# Mutating a minibinder against the MrkE response regulatory domain

The target was the response regulatory domain of Klebsiella pneumoniae protein MrkE.

Target sequence: KVIIVEDEFLAQQELSWLINTHSQMEIVGSFDDGLDVLKFLQHNKVDAIFLDINIPSLDGVLLAQNISQFAHKPFIVFITAWKEHAVEAFELEAFDYILKPYQESRIINMLQKLT

Starting binder sequence: NEDDKIVKGAILEVKFKHGSSVTLEAKSTSVKDLKKIKKLLLKLEEEKEISDEMKAIIYKQIEKRFNVKFLQSDNYKEIIKAIRQ

The predicted pose of the binder on its target:
């Protein structure tokens, strides 16, 4: 079970297609705002989160820092145009940090390692 | 361009709908980040499904992430309680 956190509709749809096409993972939610994700995760467990940093309200770095305090911590994969947060991603033990624009092969390789 | 400008040593007040406010010092923080902080604080104050404990954690993380300091208190739960009045 996974969720997508991305505020741009076309980017969200492209990532959804890649996940559904190249993995057996079930997308149980798609979110465009970090506070909505935090509310969802208070009542729902997921195995992985695909997360853009540049999202409204609670940005992706703040969201990941919050999630890292959970007893059951999902894998966090950052997919973002913002390159300056790679150090924070490493410190949070993110599974991967993928820069936009990305090649589909990069996503497919990440999905194979995640499963 | 103007959003990338760094603000140093500025005191900012974020006012909530009920008239309460929080005050923060921008130690070395971009205008873009200050706008993000304001928007987050306004939404967080209205959020009913997130506990005061969790809100306090978010306040602490804002200080660390954006290099700002909330001036009302070092106890973020006290800040949360004060702005709800």
């Amino acid at each position: 079970k996974v969720i997508i956190v991305e505020d741009e509709f076309l980017a969200q749809q492209e990532l959804s297609w890649l996940i559904n096409t190249h993995s057996q993972m079930e997308i149980v939610g798609s979110f465009d705002d970090g506070l909505d994700v935090l509310k969802f995760l208070q009542h729902n467990k997921v195995d992985a989160i695909f997360l853009d940093i540049n999202i409204p309200s609670l940005d992706g770095v703040l969201l990941a820092q919050n999630i890292s305090q959970f007893a059951h911590k999902p894998f966090i994969v950052f997919i973002t145009a913002w390159k300056e947060h790679a150090v924070e991603a490493f410190e949070l033990e993110a599974f991967d940090y993928i820069l936009k624009p990305y090649q589909e092969s990069r996503i497919i390789n990440m999905l194979q390692k995640l499963t | 361009n103007e959003d990338d400008k760094i603000v140093k040593g500025a005191i900012l007040e974020v006012k909530f709908k009920h008239g309460s406010s929080v005050t923060l010092e921008a130690k070395s923080t971009s205008v873009k980040d200050l706008k993000k902080i304001k928007k987050l604080l306004l939404k967080l104050e209205e959020e009913k499904e997130i506990s005061d404990e969790m809100k306090a954690i978010i306040y602490k993380q804002i200080e660390k992430r954006f290099n700002v300091k909330f001036l009302q208190s070092d106890n973020y739960k006290e800040i949360i309680k004060a702005i709800r009045q």

All structures and binding outcomes here were computed, and none was measured in an experiment.

## The binder's loop and its flanking helices

The first variant carried Glu49Tyr, and relative to the baseline, the starting design, predicted binding deteriorated sharply. Glu49, in the binder's loop, had rested against target Lys39 and made a backbone hydrogen bond with target Gln42. With tyrosine there, the binder could not be placed reliably. A bulky, uncharged ring may have been a poor substitute for an acid beside that lysine.

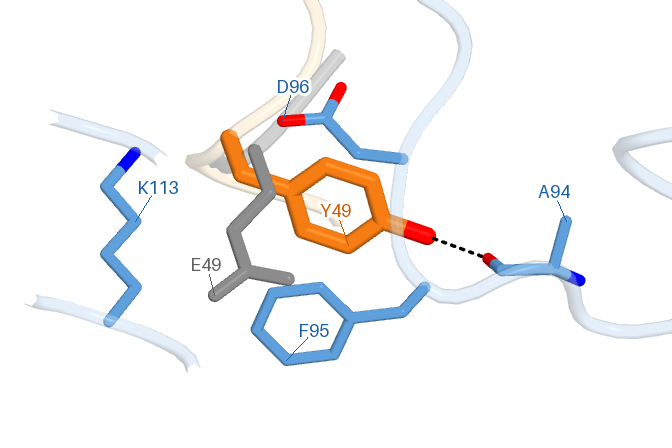
Glu49Tyr, with the old binder laid onto the new pose, the old side chain in gray, the new in orange, and target Ala94, Phe95, Asp96 and Lys113 in blue. In every panel, a dashed line is a polar contact in that particular model; only those that persist from model to model count as bonds in the text.

For Leu44Phe, Glu47Asp and Glu49Leu together, the predicted outcome was a loss of affinity. Leu44, in the binder's first helix, had only grazed target Leu35, while both loop glutamates had leaned on target Lys39, Glu47 forming a salt bridge. No dependable pose emerged. Removing one acid and shortening the other plausibly loosened the hold on the lysine, although the phenylalanine could also have contributed.

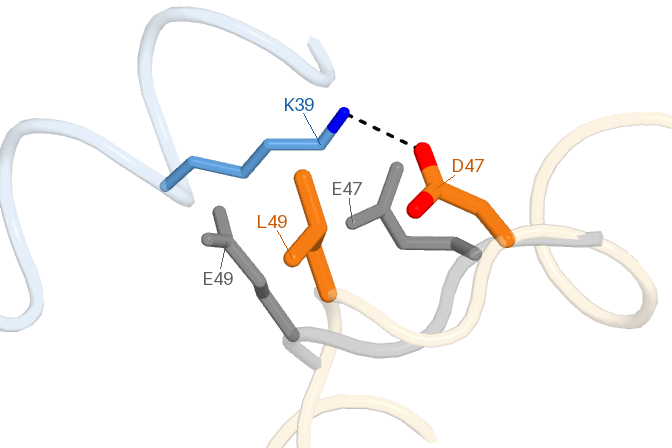
Glu49Leu and Glu47Asp, shown with target Lys39.

With Lys32Tyr, Lys39Glu and Arg65Met, the computed change in binding was a decrease. In the first helix, binder Lys32 had brushed target Trp82, and the binder's own Lys39 had no lasting partner. Arg65, in the second helix, had formed a salt bridge with target Asp59 and lain across target Val61 and Leu62. Methionine cannot supply that charge, making it the likeliest cause, but the new pose was uncertain and the three effects could not be separated.

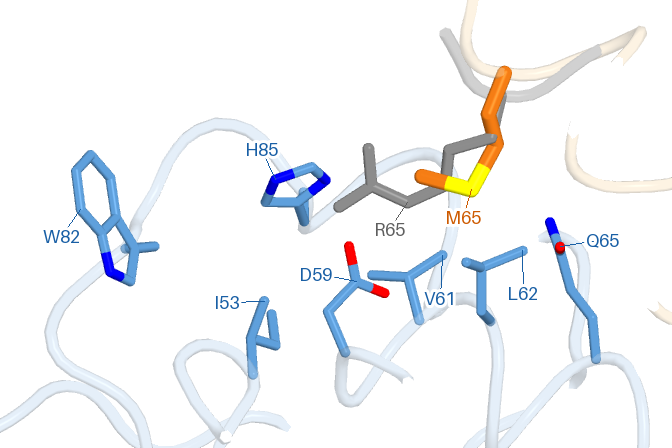
Arg65Met, shown with target residues including Asp59, Val61 and Leu62.

## The second helix and target Leu58 to Gln69

For Gln61Tyr, the model expected binding to hold about level. Binder Gln61 had hydrogen-bonded to target Asn66, whereas the tyrosine lay against target Gln65 and Gln69 and hydrogen-bonded to the latter. Binder Lys36 and Ile57 picked up target Asp59 and Asn66, respectively, while binder Arg65 lost target Leu62. This polar patch seemed to accept a ring as an even trade, and the mutation was not kept.

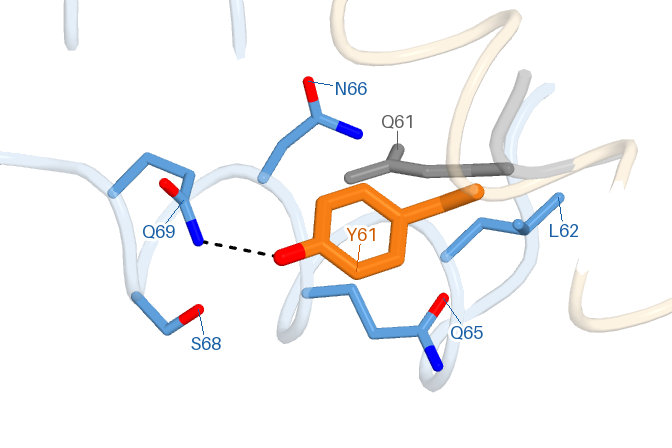
Gln61Tyr, shown with target residues including Gln65, Asn66 and Gln69.

With Glu49Asp and Ile58Tyr included, the binder was predicted to underperform the baseline by a wide margin. Binder Ile58 had made a hydrophobic contact with target Leu58, where a tyrosine may have been too large. Aspartate kept the charge of binder Glu49 but shortened its reach toward target Lys39. Without a trustworthy pose, either explanation remained open.

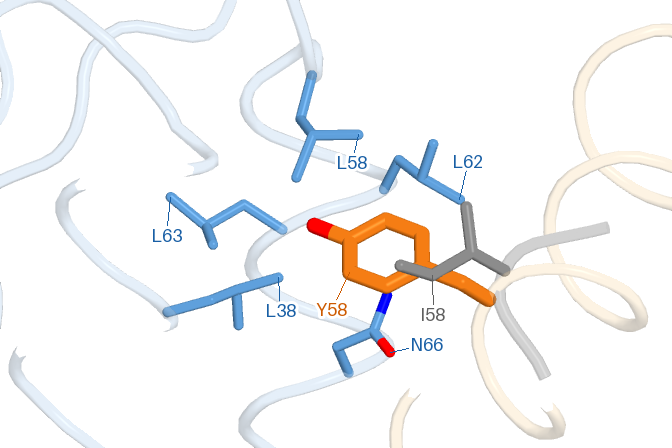
Ile58Tyr, shown with target Leu38, Leu58, Leu62, Leu63 and Asn66.

When the binder acquired Lys43Tyr, Gln61Trp and Phe66Asn, the modelled complex was far less stable. Binder Lys43 had made a salt bridge with target Asp33 and a hydrogen bond with target Ser57. Binder Gln61 had bonded to target Asn66, and binder Phe66 had covered target Leu62. The variant found no convincing placement, perhaps because charged, polar and hydrophobic contacts were disturbed at once. The starting design remained the baseline.

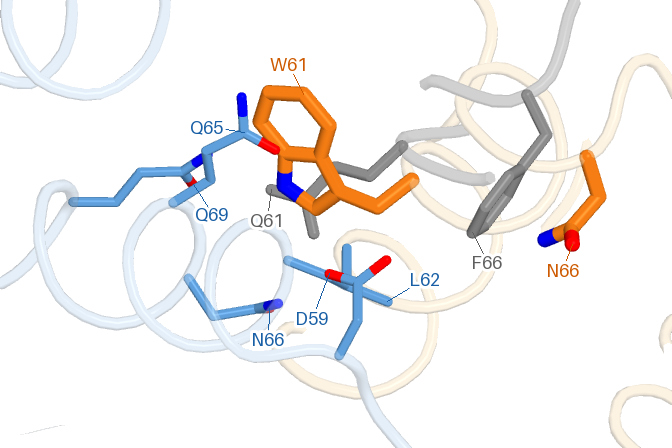
Gln61Trp and Phe66Asn, shown with target Asp59, Leu62, Gln65, Asn66 and Gln69.

## The first helix and target Ser57

Next came binder Lys39Phe alone, and relative to the baseline, predicted binding improved. The lysine had made no consistent contact, but the phenylalanine settled against Ser57 in a target loop, while binder Lys43 gave up its hydrogen bond to that serine. A flat ring presumably offered the loop a better packing surface than a mobile, charged chain. This variant became the baseline.

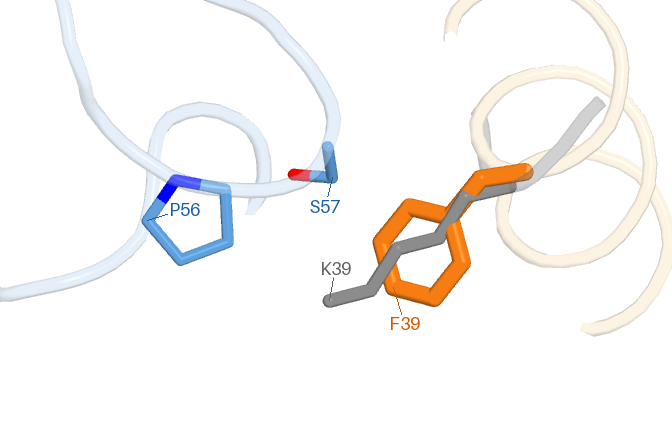
Binder Lys39Phe, shown with target Pro56 and Ser57.

## The loop and second helix against the target's helices

For Ile57Leu with Gln72Asn, the prediction was essentially no change in affinity. Binder Ile57 had scarcely reached target Asn66 and Gln69, and leucine packed against both, while binder position 72 had no stable contact either way. Binder Ile50 gained target Leu38, and binder Ser51 and Met54 gained target Gln42. However, binder Leu40, Arg65 and Phe66 lost packing with target Ser57, Val61 and Leu62, respectively. Gains and losses apparently cancelled, and neither mutation was retained.

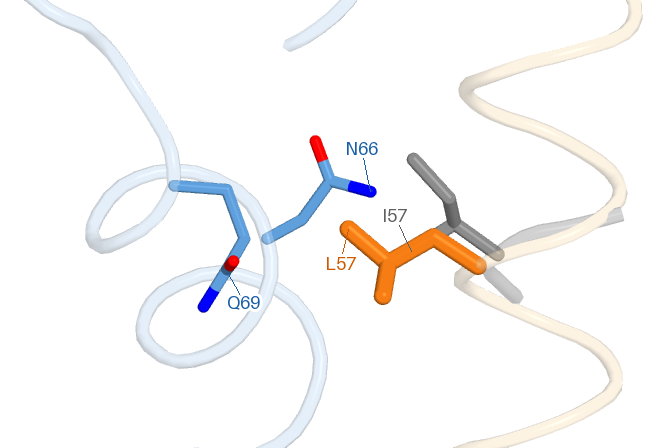
Ile57Leu, shown with target Asn66 and Gln69.

With Ile50Leu and Gln61Asn, the computed change in binding was an increase. Binder residue 50 kept its contact with target Lys39 but shifted from target Leu35 to Leu38. The shorter amide at binder position 61 lay against target Gln65 and hydrogen-bonded to target Gln69 in place of Asn66.

Binder Ile58 also moved to target Leu38, leaving target Leu58. Binder Ser51 gained a backbone hydrogen bond with target Gln42 and binder Ile57 reached target Asn66, while binder Leu40 lost target Ser57. Closer hydrophobic packing around Leu38 may have helped, but neither mutation was tested alone. Both were carried forward.

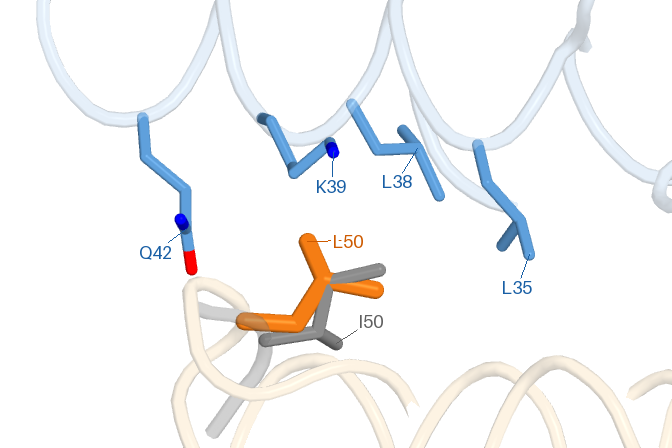
Ile50Leu, shown with target Leu35, Leu38, Lys39 and Gln42.

For Lys43Ile with Ile57Met, the model expected binding to stay much the same. Binder residue 43 touched target Leu35 as either lysine or isoleucine, and the longer methionine added target Gln69 to the contact with Asn66. Binder Leu44, Met54 and Ile58 gained target Leu35, Gln42 and Leu58, respectively, but binder Phe39 left target Ser57 and binder Leu40 left target Leu35. The packing seemed merely redistributed, and the baseline stood.

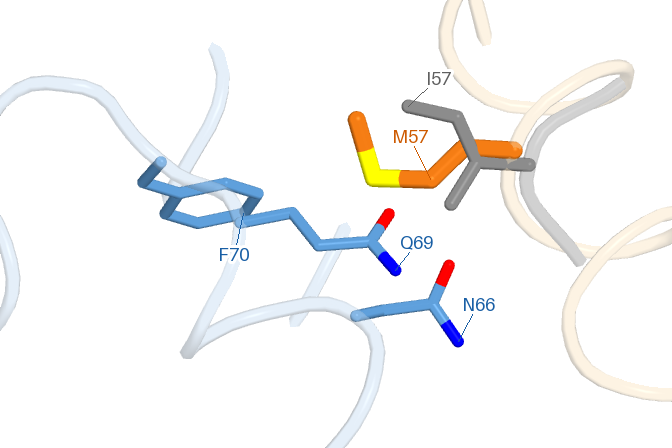
Ile57Met, shown with target Asn66, Gln69 and Phe70.

## Around target Leu35 and Lys39

With Leu40Gln and Glu49Trp in place, the binder was predicted to fall far short of the baseline. Binder Leu40 had sat against target Leu35 and Leu58, a greasy setting for an amide. Tryptophan removed the charge with which binder Glu49 had by then formed a salt bridge to target Lys39. Either change could have done the damage, and the pose was too uncertain to interpret.

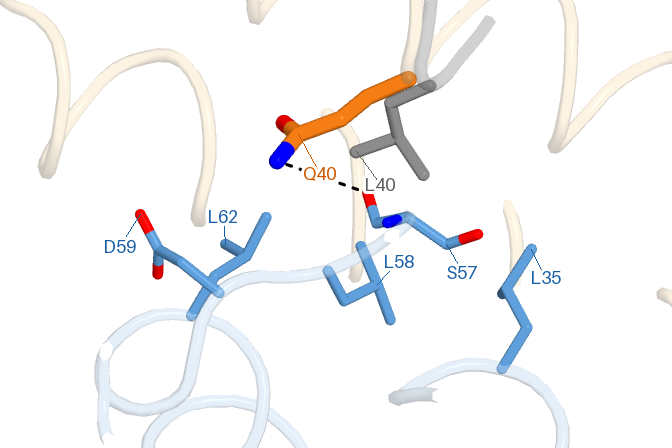
Leu40Gln, shown with target Leu35, Ser57, Leu58, Asp59 and Leu62.

For Glu47Asp with Tyr59Leu, the predicted outcome was no appreciable change in affinity. The aspartate lost the glutamate's packing against target Lys39 but preserved the salt bridge, suggesting that charge mattered more than length here. Binder position 59, in the second helix, had no persistent target contact before or after, and binder Leu50 gained target Gln42. The pair was not adopted.

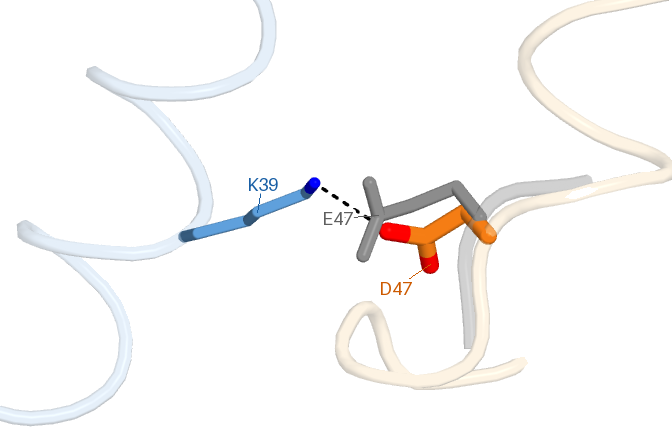
Glu47Asp, shown with target Lys39.

## Around target Asn66 and Gln69

With Lys43Ile, Lys55Leu and Ile57Met, computed binding showed a slight increase. Binder Ile43 again kept the contact with target Leu35, and binder Met57 spanned target Asn66 and Gln69. Binder Met54 gained target Gln42 and binder Asn61 added a hydrogen bond to target Asn66, while binder Phe39 and Leu40 again lost target Ser57 and Leu35, respectively.

Only Lys55Leu, in the second helix, distinguished this variant from the earlier neutral pair, so it appeared to supply the small edge in this combination. Neither side chain at position 55 engaged the target steadily, and direct contacts did not explain the effect. All three mutations entered the baseline.

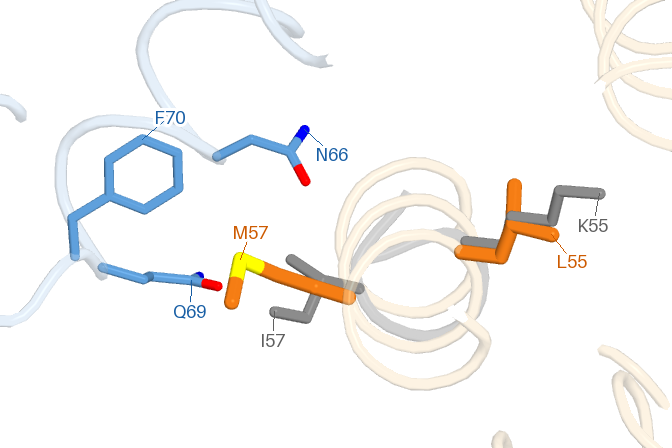
Ile57Met and Lys55Leu, shown with target Asn66, Gln69 and Phe70.

Once the binder acquired Met57Asn, the modelled complex was slightly less stable. The asparagine only skimmed target Asn66 and Gln69, where methionine had packed against both. A new salt bridge between binder Lys36 and target Asp59 apparently did not fully compensate. Reach and packing seemed more useful here than matching the target's amides with another amide, and Met57 stayed.

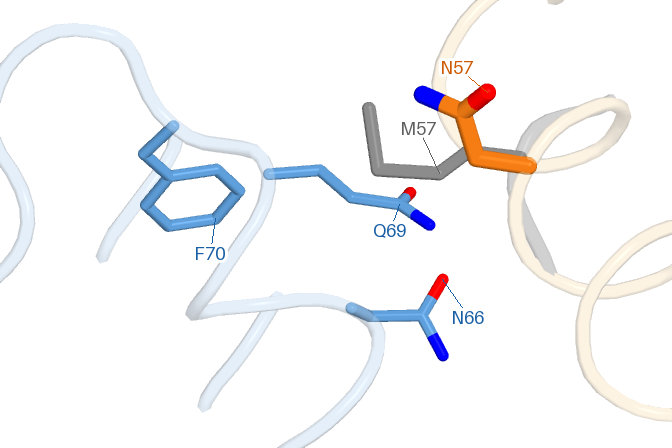
Met57Asn, shown with target Asn66, Gln69 and Phe70.

## The whole interface

The best design carried Lys39Phe, Lys43Ile, Ile50Leu, Lys55Leu, Ile57Met and Gln61Asn. It was predicted to bind far better than the starting design, with moderate confidence in the modelled interface.

Final binder sequence: NEDDKIVKGAILEVKFKHGSSVTLEAKSTSVKDLKKIKFLLLILEEEKELSDEMLAMIYKNIEKRFNVKFLQSDNYKEIIKAIRQ

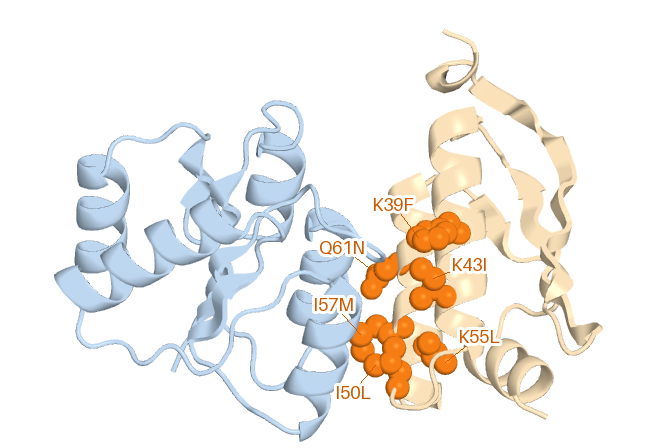
The whole final complex, with the target in pale blue, the binder in pale orange and side chains that differ from the start as orange spheres.

The predictions favored an acidic binder loop facing target Lys39, with Glu47 and Glu49 forming salt bridges, and Glu49 and Ser51 hydrogen-bonding to target Gln42. Around it they favored aliphatic packing: binder Ile43 and Leu44 on target Leu35, binder Leu40 on target Leu58, and binder Leu50, Met54 and Ile58 on target Leu38. Along the second helix, a long nonpolar side chain at 57 and a short amide at 61 suited target Asn66 and Gln69, while binder Arg65 paired with target Asp59. Phenylalanine at binder position 39 helped when introduced, although its contact did not persist.

The predictions argued most clearly against replacing binder Glu49: every variant that did so fared worse, though only tyrosine was tested alone. Asparagine at 57 carried a small cost. Polar residues at binder positions 40 and 66, a large ring at 58 and loss of the charge at 65 also looked best avoided, but that evidence came only from combined mutations.